Redesigning a minibinder against molybdenum cofactor guanylyltransferase protein A

Target, molybdenum cofactor guanylyltransferase protein A from Campylobacter: MQNALILAGGKSSRMGSDKTLLEFCSYPSITHFLYSRLSLHFSSIKVASKQDKFNPKLPLLIDEFSEFAPIYVVANLDKYYKDPVFIIAADTPFVEIDTIKELSKQKSQIAIASDDEFMHYLCGFYSPSVAKLARQMIKNGDLRLSNLAKICKFKSVKFQNTQQFFNINTKADYEKANI

Starting minibinder: MPLSPKAQRFLAGLRRLEREDLAAVREKFRSGEITRAEKRELLALVRRSWRQARQIVIDLARAAQ

Computed backbone of the complex, before any changes:
Amino acid sequence: MQNALILAGGKSSRMGSDKTLLEFCSYPSITHFLYSRLSLHFSSIKVASKQDKFNPKLPLLIDEFSEFAPIYVVANLDKYYKDPVFIIAADTPFVEIDTIKELSKQKSQIAIASDDEFMHYLCGFYSPSVAKLARQMIKNGDLRLSNLAKICKFKSVKFQNTQQFFNINTKADYEKANI
Amino acid sequence: MPLSPKAQRFLAGLRRLEREDLAAVREKFRSGEITRAEKRELLALVRRSWRQARQIVIDLARAAQ
């Protein structure tokens, strides 16, 4: 698979620390863990972040606005990529490679994973061809990826193994997920 | 107390992910992308990291019981 982009922006600021920097499973961070996994399967992997905050360093795509909404990352895809990009949140470390492979086969501008409960807009392939539409939506004050999907060639693929979409945000979030 | 069936399925999923990553490391060696020494180091890292990931899930599942 060619291109992956890990979104490592923003949410941890509410908690007084950046969760994307916490040590995880013998890696310096959850972001490093996910990066290492994807590096076995992708030719190019970058991390979208507002600032260069990772030690050891990761390949960065600096995105000043992604902390406010992920559509800002999508709006810039055609500046950096010529081919579809797998976009995934850093706090989704257990995504299955077979899920990613199945999504990569879809003939659409946007192909995301879903399960019985949720549409996972931050687990999917985005064509750079949608970047102009995303910019138009931002100009019109609409920041929702779900509305971008309505105006693009869009597919969702349903997966039964929902554990792969588990977000590791806090200890409390894990307990709420009822494991 | 034993782990719930839901936690057991989660752990089985994590073992599947480990197998996928180990297979990917072996393929990189077979294709010539990495040396035998690099393969050995990556296999050890993959095994260690996924063992720790499973332990996190076990600890959280037991705390929830």

All structures were modelled, and all effects on binding were predicted from those models rather than measured.

1. The first variant changed the binder's arginine 16 to leucine, leucine 60 to valine and alanine 63 to glutamate. Predicted affinity fell sharply against the starting design, which remained the reference. On the first helix, Leu16 could not keep arginine's salt bridge to target Glu96. On the second, the shorter Val60 met target Glu175 instead of Lys171 and Tyr174, while Glu63 found no lasting partner.

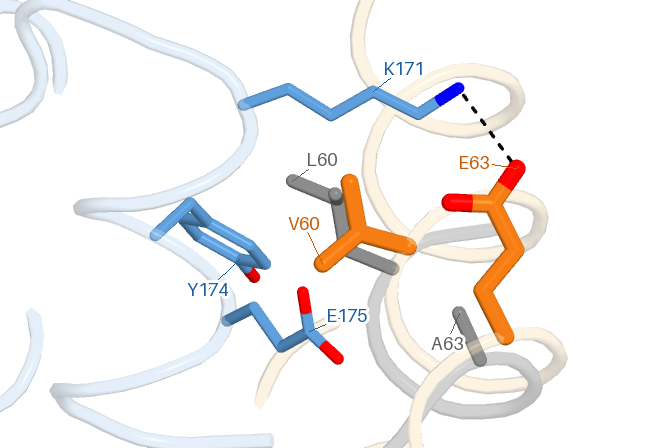
Leucine 60 to valine and alanine 63 to glutamate near target Lys171, Tyr174 and Glu175, with old side chains gray, new ones orange and target residues blue. Each close-up shows one of several predicted models, with close polar atoms joined by dashes; the text counts only contacts that most of the models share.

2. Valine 57 to aspartate and leucine 60 to tyrosine brought a large predicted loss. Both original residues had rested against target Tyr174, and the variant could not be placed reliably. A charge and a bulky ring may have been a poor replacement for this aliphatic pair.

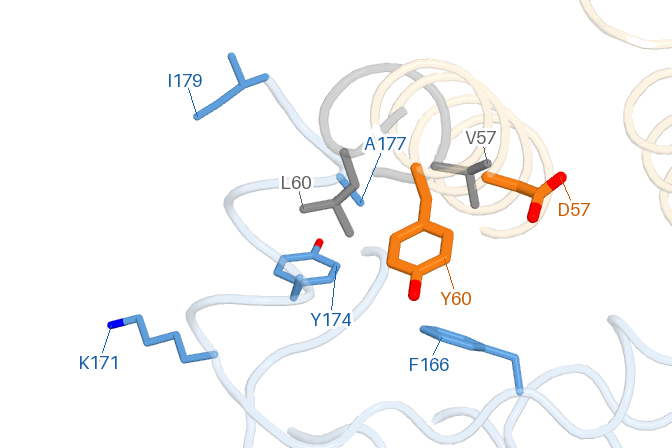
Valine 57 to aspartate and leucine 60 to tyrosine, with target Phe166, Lys171 and Tyr174.

3. With phenylalanine 10 to methionine and serine 49 to glycine, the modelled interface deteriorated. Met10, on the first helix, kept target Phe166 and Ile179 and reached Tyr174, but lost Phe94 and Gln163. Gly49, on the second, only grazed target Phe33, whereas serine had sat against Cys25, Tyr27 and Phe33. The binder shifted, and new backbone hydrogen bonds from its Lys6 to the target apparently did not compensate.

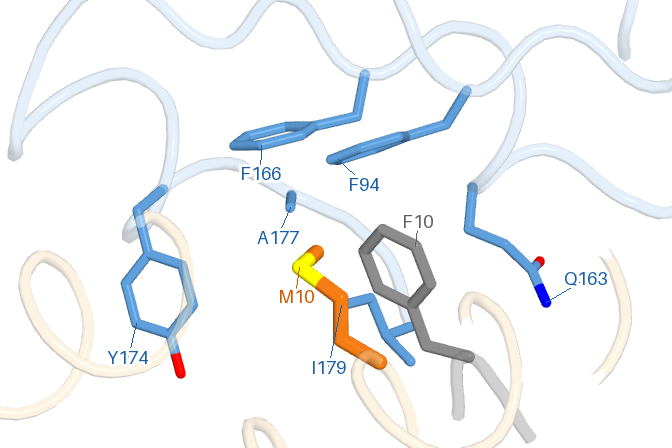
Phenylalanine 10 to methionine among target Phe94, Phe166, Tyr174 and Ile179.

4. Changing phenylalanine 10 to glycine and lysine 28 to leucine was predicted to destabilize the complex greatly. Gly10 gave up the ring's contacts with target Phe94, Gln163, Phe166 and Ile179, and Leu28 hardly reached target Leu40, where lysine had rested. Vacating the largely hydrophobic site around the ring was probably the greater cost.

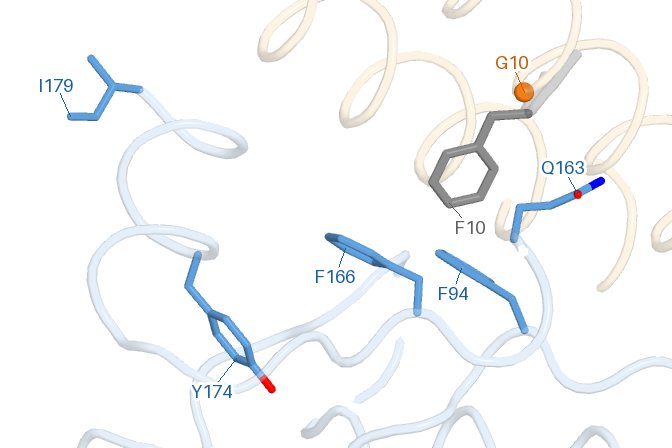
Phenylalanine 10 to glycine, with target Phe94, Gln163, Phe166 and Ile179.

5. The next variant combined leucine 17 to lysine, isoleucine 56 to leucine and alanine 64 to serine. Predicted affinity dropped steeply, and no dependable binding arrangement emerged. Binder Leu17 had lain against target Phe94 and Glu96, and Ile56 against target Phe24. A charge beside Phe94 may have been unfavorable, though the substitutions were not tested separately.

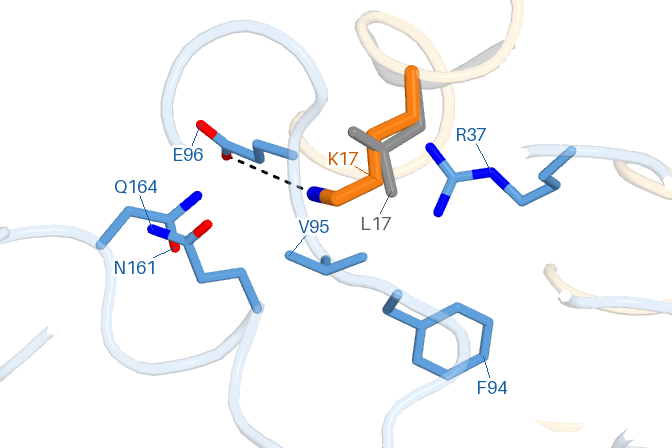
Leucine 17 to lysine near target Arg37, Phe94 and Glu96.

6. Leucine 45 to lysine with valine 57 to alanine gave a large predicted loss and left the binder's position uncertain. The original second-helix residues had leaned on target Tyr27 and Tyr174, respectively. A charged side chain and a smaller one plausibly covered those rings less well.

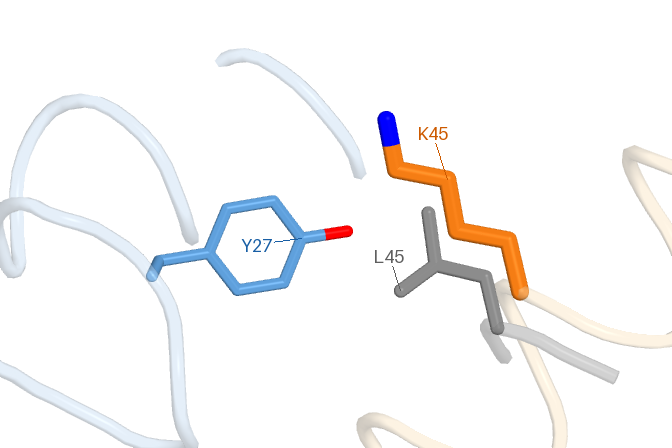
Leucine 45 to lysine beside target Tyr27.

7. Alanine 7 to tyrosine and aspartate 21 to glycine, both on the first helix, raised predicted affinity, and this variant became the reference. The contacts did not explain the gain. Neither new residue engaged the target consistently, and the salt bridge from binder Asp21 to target Arg37 disappeared, along with some packing against target Leu40.

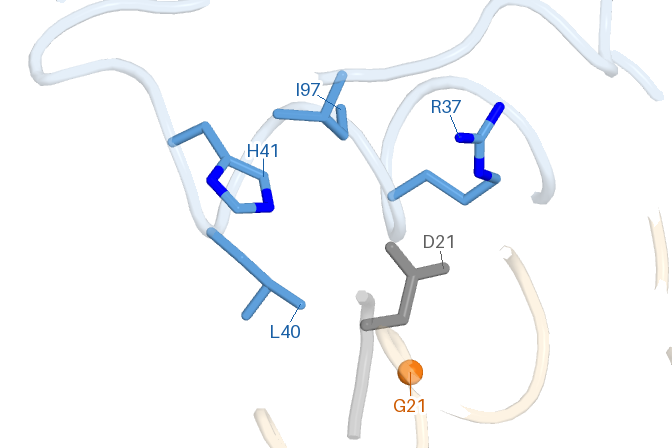
Aspartate 21 to glycine near target Arg37, Leu40 and His41.

8. Reverting tyrosine 7 to alanine, together with leucine 17 to alanine and isoleucine 58 to threonine, produced a predicted gain, and all three were carried forward. Ala17 gave up leucine's contacts with target Phe94 and Glu96 and merely brushed Arg37. Binder positions 7 and 58 had no persistent partner before or after, so the contacts again offered no clear reason.

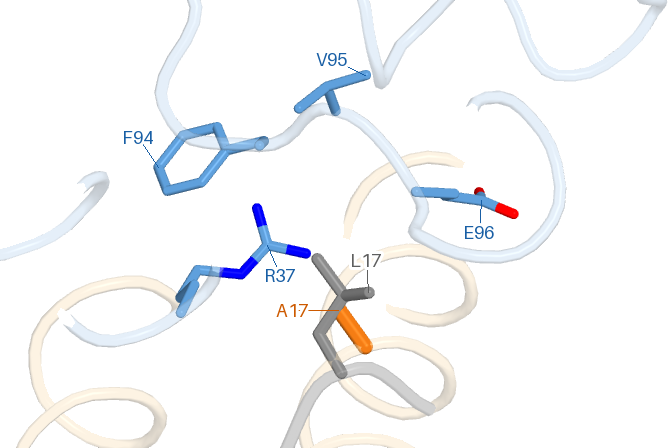
Leucine 17 to alanine, with target Arg37, Phe94 and Glu96.

9. After arginine 48 to glycine and alanine 63 to phenylalanine, the modelled interface deteriorated badly. Binder Arg48 had lain against target Ser26 and hydrogen-bonded to it, whereas neither new residue held on to the target. Glycine may also have loosened the second helix, while Phe63 probably added hydrophobic surface with nothing to cover it.

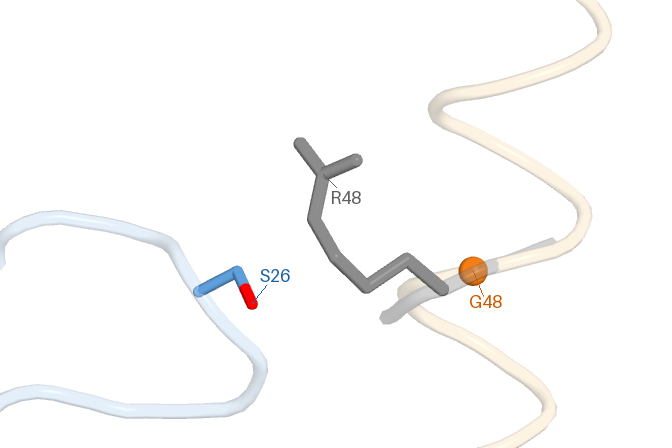
Arginine 48 to glycine beside target Ser26.

10. Phenylalanine 10 to alanine, glutamine 52 to serine and leucine 60 to arginine were predicted to destabilize the complex severely. No trustworthy placement was found. In the reference, binder Phe10 and Leu60 had both touched target Phe166, and Gln52 had hydrogen-bonded to target Ser26. Two shortened side chains and a new charge probably disturbed both regions at once.

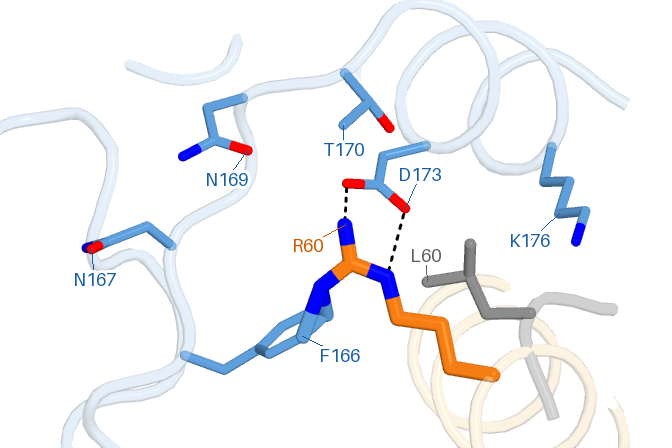
Leucine 60 to arginine, with target Phe166, Asn167 and Asp173.

11. This variant carried glycine 21 to isoleucine, glutamine 52 to leucine and aspartate 59 to phenylalanine. Predicted affinity fell far below the reference, and the bound geometry was unresolved. Leucine's side chain could not reproduce glutamine's hydrogen bonds to target Ser26. That was a plausible cause, since binder positions 21 and 59 had little contact to lose, although their added bulk may also have mattered.

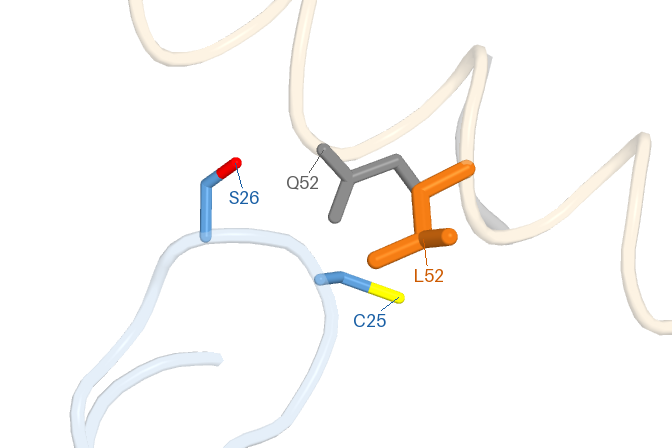
Glutamine 52 to leucine near target Cys25 and Ser26, with the variant overlaid on the reference's pose.

12. With glycine 21 to aspartate and valine 46 to isoleucine, the modelled interface improved, making this the new reference. The restored Asp21 formed a salt bridge with target Arg37, hydrogen-bonded to His41 and rested against Leu40, which binder Ile46 only skimmed. Hydrogen bonds also appeared from binder Arg16 to target Asn161 and from binder Glu20 to the backbone of target Ile97 and Asp98. This polar network may have helped, but variant 7 had improved while losing Asp21, so aspartate alone could not be credited.

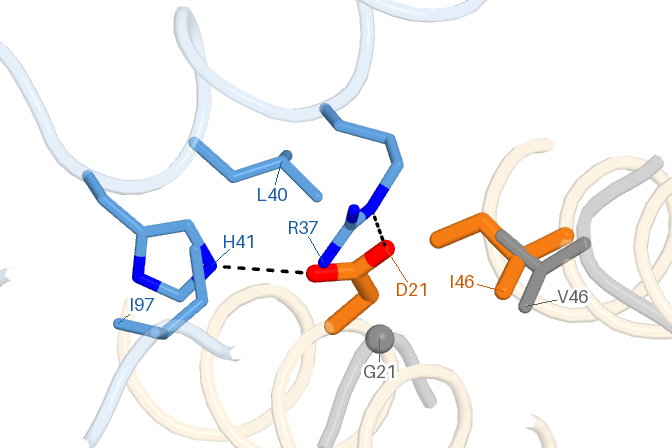
Glycine 21 to aspartate and valine 46 to isoleucine near target Arg37, Leu40 and His41.

13. Tryptophan 50 to phenylalanine and isoleucine 56 to leucine, both on the second helix, led to a predicted loss. Trp50 had spanned target Phe33, Arg37 and Phe94, while the smaller ring retained only Arg37. Leu56 settled against target Phe24 and Ala177, but this apparently did not make up for the indole's reach.

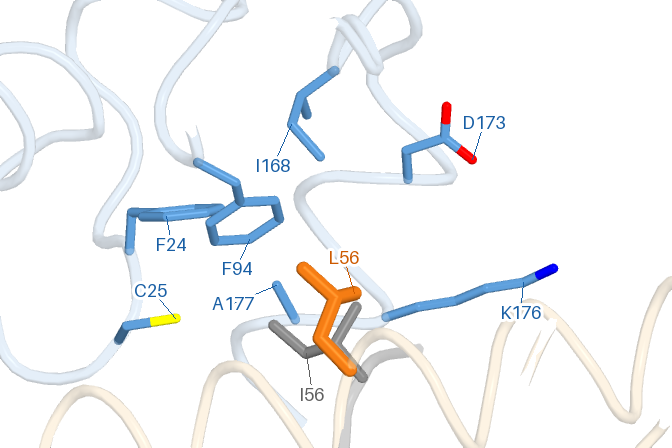
Isoleucine 56 to leucine, with target Phe24, Cys25 and Ala177.

14. Lysine 6 to arginine and leucine 14 to phenylalanine lowered predicted affinity. Arg6 traded target Asn178 for Ala177, hydrogen-bonding to its backbone. Phe14 still touched target Phe94, but binder Phe10 no longer did, and binder Arg16 lost its bond to target Asn161. The larger ring may have crowded its neighbors on the first helix.

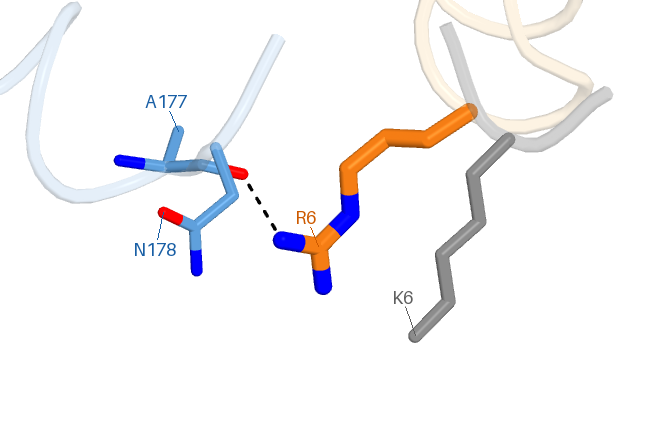
Lysine 6 to arginine beside target Ala177 and Asn178.

15. Leucine 45 to isoleucine with glutamine 52 to proline was predicted to destabilize the complex. Ile45 kept only a glancing contact with target Tyr27. Pro52 still met target Cys25 but lost the hydrogen bonds to Ser26, and proline may also have strained the helix.

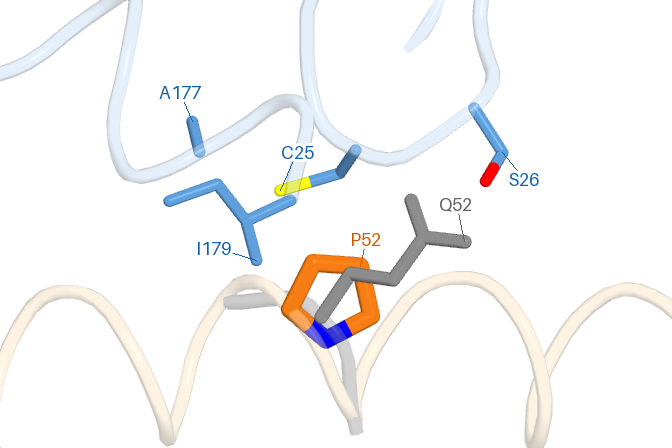
Glutamine 52 to proline near target Cys25 and Ser26.

Variant 12 was the best design overall, with a large predicted gain over the start. Its net substitutions were leucine 17 to alanine, valine 46 to isoleucine and isoleucine 58 to threonine. None was tested alone or made substantial contact with the target, so any benefit was probably indirect.

Final minibinder: MPLSPKAQRFLAGLRRAEREDLAAVREKFRSGEITRAEKRELLALIRRSWRQARQIVTDLARAAQ

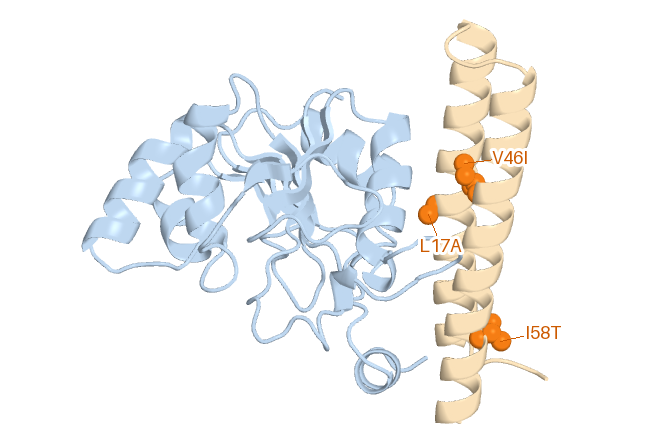
The final complex, with the target pale blue, the binder pale orange and the side chains that differ from the start as orange spheres.

For this target, the predictions favored a hydrophobic center on two helices. Binder Phe10 covered target Phe94, Phe166 and Ile179, the broad ring of Trp50 bridged target Phe33 and Phe94, and Leu14 and Ala53 added aliphatic packing around Phe94. Leucines at binder positions 45 and 60 met target Tyr27 and Tyr174, while the small Ser49 fitted against target Cys25, Tyr27 and Phe33.

Around that center, the favored design had matched polar partners: Arg16 for target Glu96, Asp21 for target Arg37 and His41, and Gln52 for target Ser26. Alanine sufficed at binder position 17. Although substitutions always came in combination, the predictions argued against shrinking the aromatic anchors, enlarging Leu14, charging the hydrophobic contacts, removing hydrogen bonds to target Ser26, or putting glycine or proline into the second helix.